# Binding a helix and loop on a RusA endodeoxyribonuclease

A valine on a target helix stood out at this site, touched by side chains from two helices of the starting 70-residue minibinder. The target was a RusA family crossover junction endodeoxyribonuclease from Streptomycetaceae. Nothing was measured: all structures and effects on binding were computed.

Target sequence: MIWDFVIPGIPLSVNSKDAKKKQRWIEHVRSCATGKLPEDGFPLSGDVSVSVTYFHSGGTDVDIDNILKRIIDGMYPEVMDDDAQIQDVSASRREMVGASFRNPPPIILPYLVSADPFVYVTVYAAMPQEELPWIGKMKR

Starting binder: MKKSKKEKKFLASFLRFIHLLLNNNLSEEEQRQLFKVLLKELKKYKISKKIQKFFKKKFKIVKKIKKKKQ

The predicted pose of the binder on its target:
């Protein structure tokens, strides 16, 4: 894990047609992604994997496949130079109510107590293609 | 929101806090930050001072029990 951050709130769908709401959400994401960004090592220059987890308290109408674009839009150019660097992306929904947490990231603890909805984002170095189970380097 | 609903929401937040404390090795700073979250909810929901005092006392007891287990 190279970087992680929390975005408080219910994530905006890519299908939202409100341009002001879109701009405000992306700026909110950017503020959260860059709030404590170190001066050295950013923006990331290598290929990355981005994981997005939406934590909610039940009854969500969020379609998990629709939240990625507007979160990624808030991450560049500050976290990575270009979204073309993202080789893997994943999105998950998790219900907080009735769940037990062991060794959670400290930055999410306040939201686990309040049960206010939030998104947790992690950035990893992408696995080299040749380490994938069905892809390798062509021998020359 | 009705007063009884607000008190139930606070109780739920307090129980989540206790579960986190009992299932994790939180630092003193992390515990203090989470206690501040509970205080904000007490003020937001205008929970009575008698109930506030009760939860502050319970928090002290839980910290004391956890310290003895070290």
């Amino acid at each position: 894990m190279i970087w992680d951050f929390v975005i408080p709130g219910i994530p905006l769908s890519v299908n939202s047609k409100d341009a002001k709401k879109k701009q405000r959400w992306i700026e909110h994401v950017r503020s959260c992604a860059t709030g404590k960004l170190p001066e050295d090592g950013f923006p990331l220059s290598g290929d990355v994997s981005v994981s997005v987890t939406y934590f909610h308290s039940g009854g969500t109408d969020v379609d998990i496949d629709n939240i990625l674009k507007r979160i990624i839009d808030g991450m560049y150019p500050e976290v990575m130079d270009d979204d073309a660097q993202i080789q893997d992306v994943s999105a998950s929904r998790r219900e907080m109510v009735g769940a037990s947490f062991r060794n959670p990231p400290p930055i999410i603890l306040p939201y686990l107590v309040s049960a206010d909805p939030f998104v947790y984002v992690t950035v990893y170095a992408a696995m080299p293609q040749e380490e994938l189970p069905w892809i390798g380097k062509m021998k020359r | 929101m009705k007063k009884s609903k607000k008190e139930k929401k606070f109780l739920a937040s307090f129980l989540r806090f206790i579960h986190l404390l009992l299932n994790n090795n939180l630092s003193e700073e992390e515990q203090r930050q989470l206690f501040k979250v509970l205080l904000k909810e007490l003020k937001k929901y205008k929970i009575s001072k008698k109930i506030q005092k009760f939860f502050k006392k319970k928090f002290k007891i839980v910290k004391k029990i956890k310290k003895k287990k070290q």

That valine was Val113, and the site ran from target Met96 to Asp116; all lower residue numbers belong to the binder. Each design mutated the parent sequence, the best one so far.

## The binder's loop and flanking helices

For asparagine 24 to glutamate with leucine 38 to tryptophan, predicted binding was sharply down. Asn24, in the binder's loop, had hydrogen-bonded to the backbone of target Phe101 and Asn103, while Leu38 had touched Val113. No reliable pose emerged, leaving the new contacts unknown.

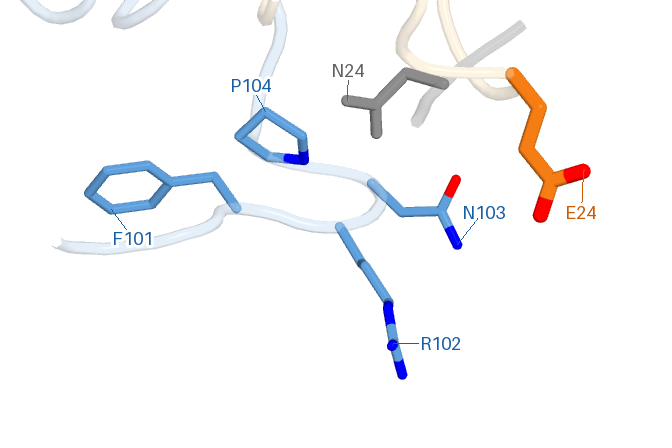
Asparagine 24 to glutamate, overlaid on the parent's pose near target Phe101 and Asn103, with the old side chain gray, the new orange and target residues blue. In every panel, a dashed line is a polar contact in that particular model; the text follows the consensus of the predictions, so the two can differ.

Owing to histidine 19 to aspartate and leucine 34 to isoleucine, the modelled complex strengthened. On the first helix, His19 had lacked a steady contact, whereas Asp19, a good hydrogen-bond acceptor, bonded to target Ser100 and the Phe101 backbone. On the second, Ile34 kept Leu109 and Val113 but lost Pro110. Binder Arg16 also moved its hydrogen bonds from the backbone of Leu112 and Val113 to that of Met96 and Ala99. Both mutations were carried forward, their contributions unseparated.

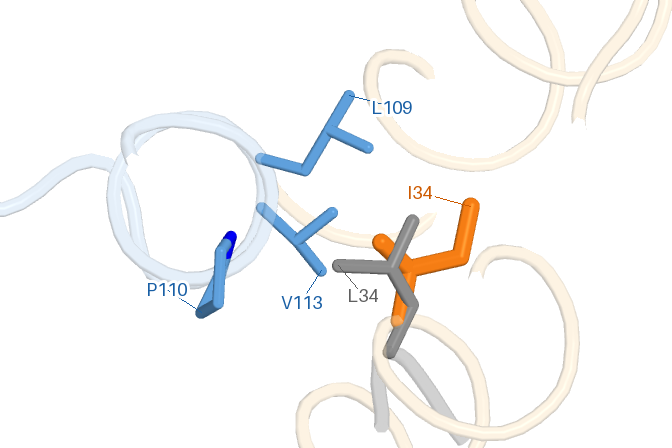
Leucine 34 to isoleucine, beside target Leu109, Pro110 and Val113.

The variant with glutamate 41 to aspartate and lysine 44 to proline was predicted to engage far less strongly than the parent sequence. Glu41's contact with target Ser114 and Lys44's salt bridge to Asp116 both vanished. Proline may also have disrupted the second helix.

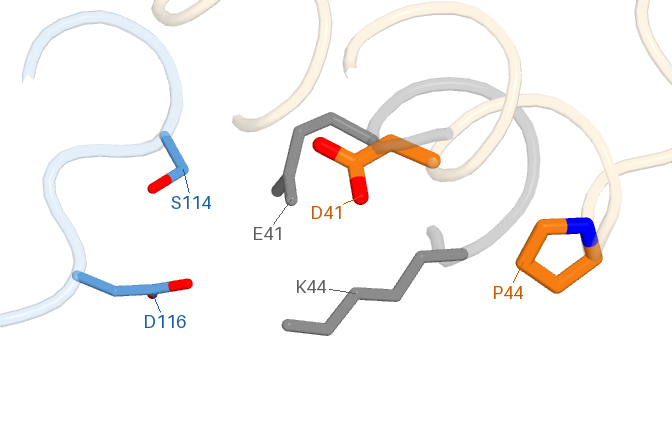
Glutamate 41 to aspartate and lysine 44 to proline, near target Ser114 and Asp116.

What asparagine 24 to leucine and glutamate 41 to aspartate did to predicted binding was weaken it greatly. The binder could not be placed with confidence. Leucine's side chain cannot reproduce Asn24's hydrogen bonds, though shortening residue 41 may also have mattered.

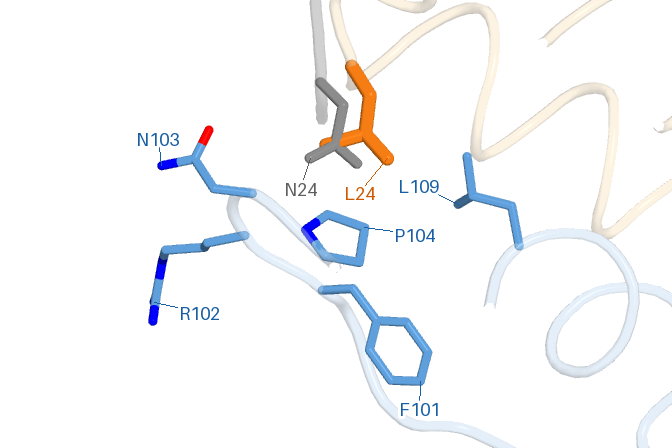
Asparagine 24 to leucine, near target Phe101, Asn103 and Leu109.

The prediction for arginine 16 to valine with leucine 26 to glutamine was much weaker binding, without a dependable pose. Arg16 had lain against target Phe101, Leu112 and Val113, and Leu26 against Leu109. Short valine and polar glutamine perhaps covered this hydrophobic surface poorly.

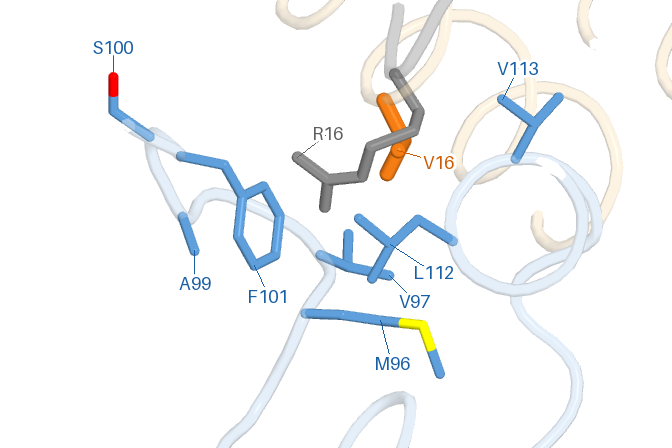
Arginine 16 to valine, among target Met96, Phe101, Leu112 and Val113.

With leucine 20 to tryptophan and asparagine 24 to isoleucine, the computed complex weakened severely and its geometry became uncertain. Tryptophan may have crowded target Leu109 and Leu112, where Leu20 had rested, while isoleucine lacked Asn24's hydrogen-bonding amide.

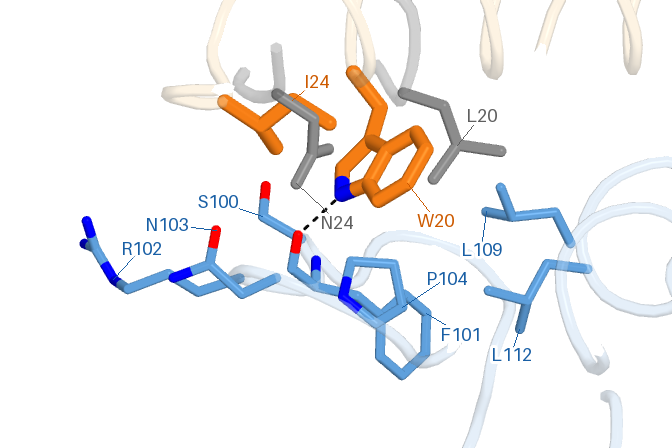
Leucine 20 to tryptophan and asparagine 24 to isoleucine, near target Phe101, Asn103, Leu109 and Leu112.

The design carrying asparagine 24 to tryptophan and leucine 38 to methionine was expected to bind far less strongly than its parent. No pose was trustworthy. Leu38 had only grazed target Val113, so losing Asn24's bonds seemed the likelier cause.

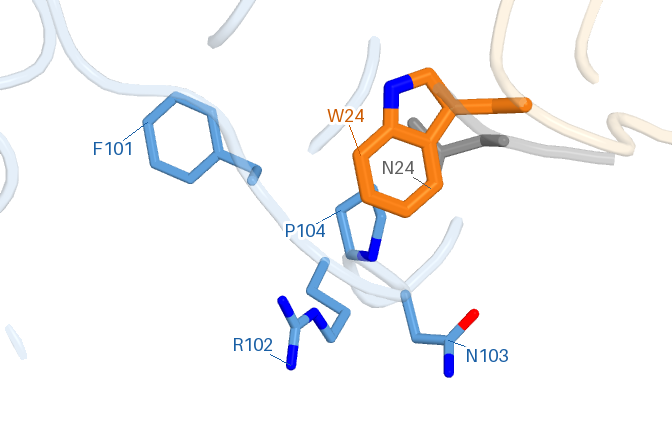
Asparagine 24 to tryptophan, beside target Phe101 through Pro104.

Pairing leucine 20 to alanine with asparagine 24 to tryptophan greatly weakened predicted binding. Ala20 lost hold of target Leu109 and Leu112. Trp24 spread across both, plus Phe101, Pro104 and Val113, and its backbone bonded to that of Asn103. This broad packing apparently could not replace the original pair, and binder Ser13 and Arg16 lost their earlier backbone bonds too.

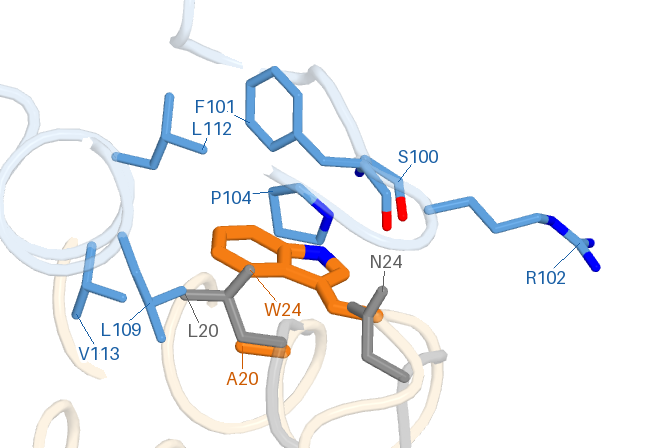
Leucine 20 to alanine and asparagine 24 to tryptophan, near target Phe101, Pro104, Leu109 and Leu112.

For asparagine 24 to leucine with leucine 26 to tyrosine, computed binding fell steeply, with no reliable pose. Tyrosine added bulk where Leu26 had met target Leu109. Every replacement of Asn24 had fared badly, suggesting that its amide suited the target's backbone, although none was tested alone.

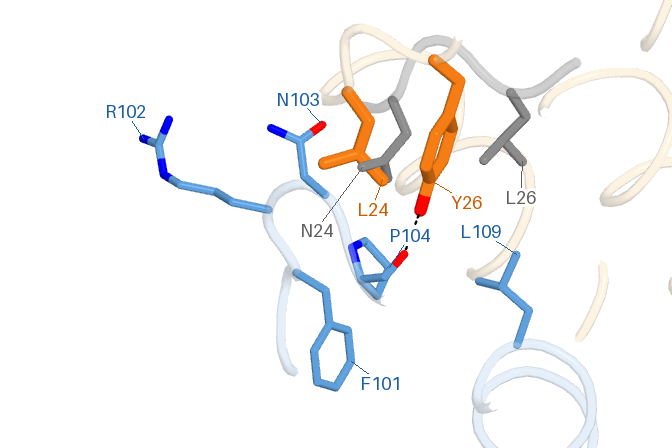
Asparagine 24 to leucine and leucine 26 to tyrosine, near target Phe101, Asn103 and Leu109.

## Along the target helix to Asp116

Owing to arginine 16 to isoleucine and glutamate 41 to lysine, the predicted complex strengthened. Ile16 gave up arginine's hydrogen bonds but nestled against hydrophobic target Met96, Phe101, Leu112 and Val113. Glu41 had sat near the like-charged Asp116; Lys41 took over the salt bridge to it from binder Lys44 and bonded to the Ser114 backbone. Either the packing or the relief of repulsion could explain the gain. Both mutations joined the parent sequence.

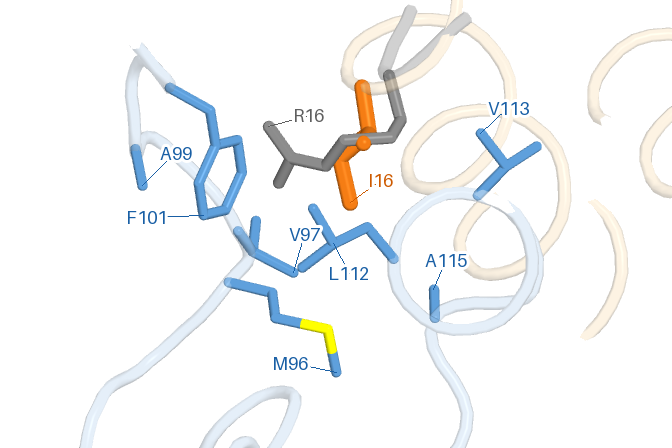
Arginine 16 to isoleucine, among target Met96, Phe101, Leu112 and Val113.

The variant with serine 4 to threonine and glutamine 33 to leucine was predicted to engage about as strongly as its parent, and was not kept. Position 4 made no steady target contact either way, and Leu33 touched Pro110 as Gln33 had.

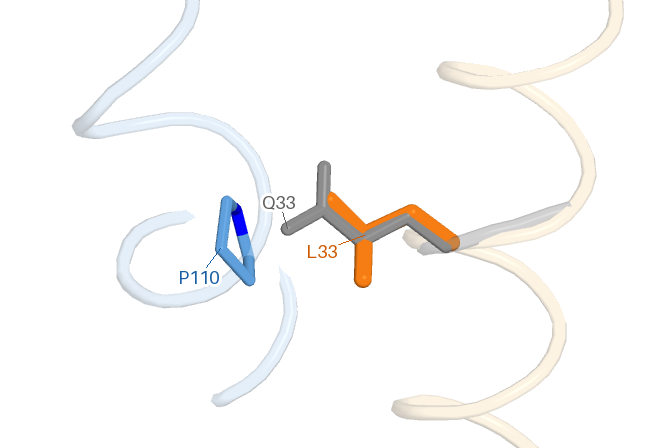
Glutamine 33 to leucine, beside target Pro110.

What phenylalanine 17 to leucine and lysine 41 to phenylalanine did to modelled binding was weaken it. Leu17 still met target Val113, but Phe41 merely brushed Ser114, losing lysine's hydrogen bond and salt bridge. Those losses plausibly contributed, as did others at binder Ser13, Leu20 and Gln33.

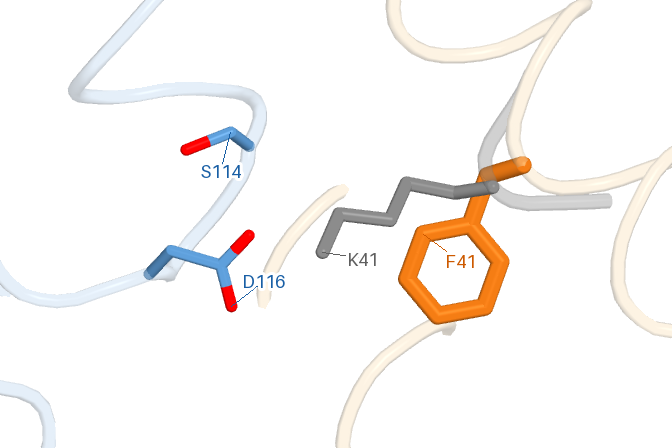
Lysine 41 to phenylalanine, near target Ser114 and Asp116.

For serine 13 to valine with glutamine 33 to methionine, predicted binding was down. Ser13's hydroxyl had bonded to the backbone of target Val113 and Ser114, whereas Val13 only leaned on Val113. Met33 reached Leu109 as well as Pro110, apparently without compensating.

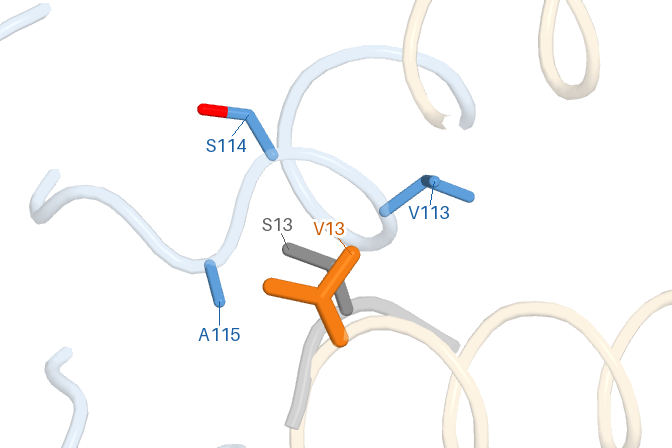
Serine 13 to valine, beside target Val113, Ser114 and Ala115.

With serine 13 to lysine and glutamate 30 to aspartate, the computed complex weakened greatly. Lys13 kept only the bond to target Ser114, and binder Lys41 lost its own bond there. Asp30 still touched Leu109. A long, positive side chain may have fitted poorly in serine's place.

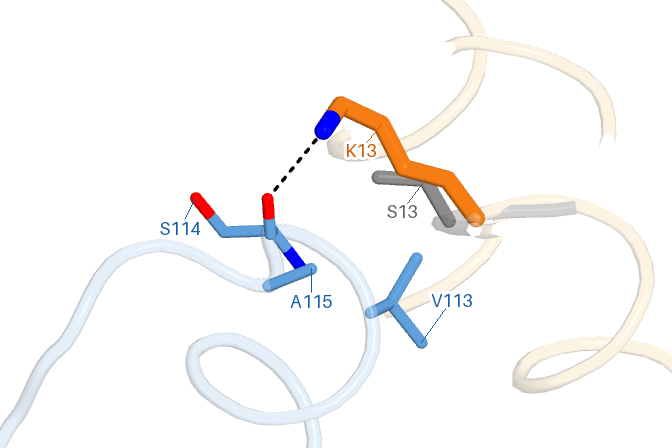
Serine 13 to lysine, beside target Val113, Ser114 and Ala115.

The design with isoleucine 16 to methionine and leucine 26 to tyrosine was expected to bind much less strongly than its parent. Both positions kept their target partners, so their own contacts did not explain the drop. Packing was lost elsewhere, however, at binder Leu20, Glu30 and Gln33, hinting at a shifted fit.

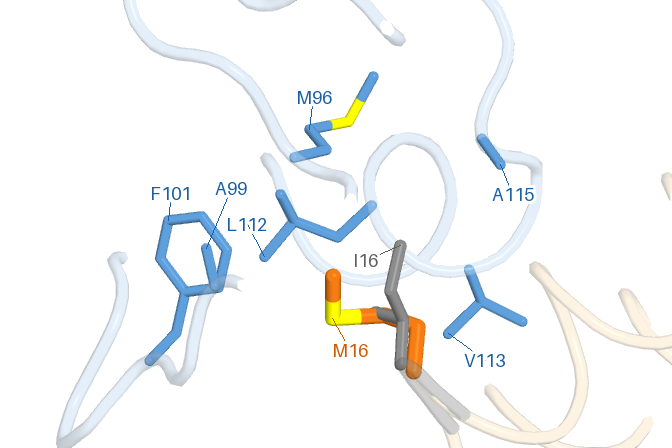
Isoleucine 16 to methionine, among target Met96, Phe101, Leu112 and Val113.

## The rim and beyond

Together, alanine 12 to aspartate and phenylalanine 35 to lysine strengthened predicted binding. Ala12 had scarcely reached target Val97 and Ala115; Asp12 rested against Val97, and binder Asn23 gained a hydrogen bond to Ser100. Position 35 had no steady target contact before or after, so any contribution it made went unexplained. Both mutations were carried forward.

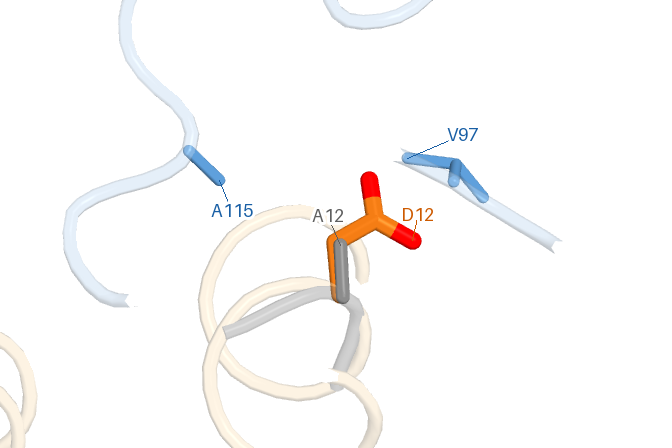
Alanine 12 to aspartate, near target Val97 and Ala115.

For isoleucine 18 to alanine with glutamate 28 to lysine, predicted binding was essentially flat. Neither position steadily touched the target in either form, although binder Asn23 lost its bond to Ser100. The parent sequence stood.

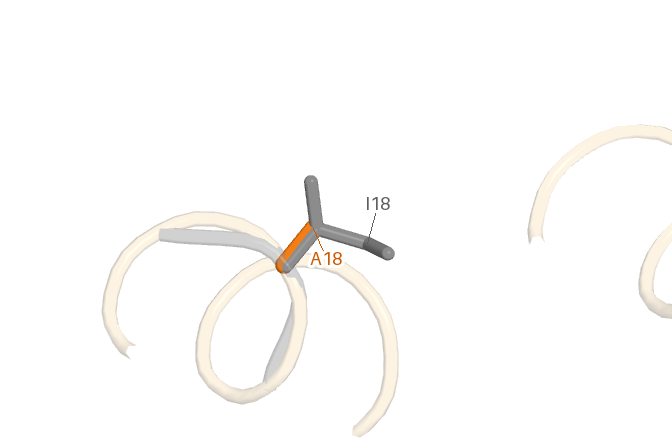
Isoleucine 18 to alanine, with no target residue close enough to draw.

## The whole interface

The best design carried Asp12, Ile16, Asp19, Ile34, Lys35 and Lys41. It was predicted to bind far better than the starting binder, through a confidently modelled interface.

Final binder: MKKSKKEKKFLDSFLIFIDLLLNNNLSEEEQRQIKKVLLKKLKKYKISKKIQKFFKKKFKIVKKIKKKKQ

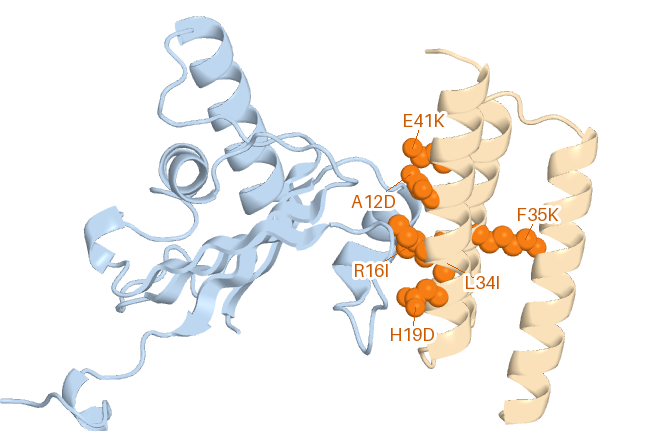
The final complex, with the target pale blue, the binder pale orange and side chains changed from the start as orange spheres.

The predictions favored a hydrophobic center ringed by polar contacts. Binder Ile16, Phe17, Leu20, Leu26, Ile34 and Val37 covered target Met96, Phe101, Leu109, Pro110, Leu112 and Val113. Around them, the preferred side chains bonded to the target's backbone: a small hydroxyl at 13, a carboxylate at 19, an amide at 24, and a lysine at 41 that also paired with Asp116.

Because mutations came in pairs, each preference remains an inference. The predictions argued most consistently against replacing Asn24. They also disfavored losing Ser13's hydroxyl or Lys41's charge, drastically resizing Leu20, placing valine or methionine at 16, placing glutamine or tyrosine at 26, and putting proline in the second helix.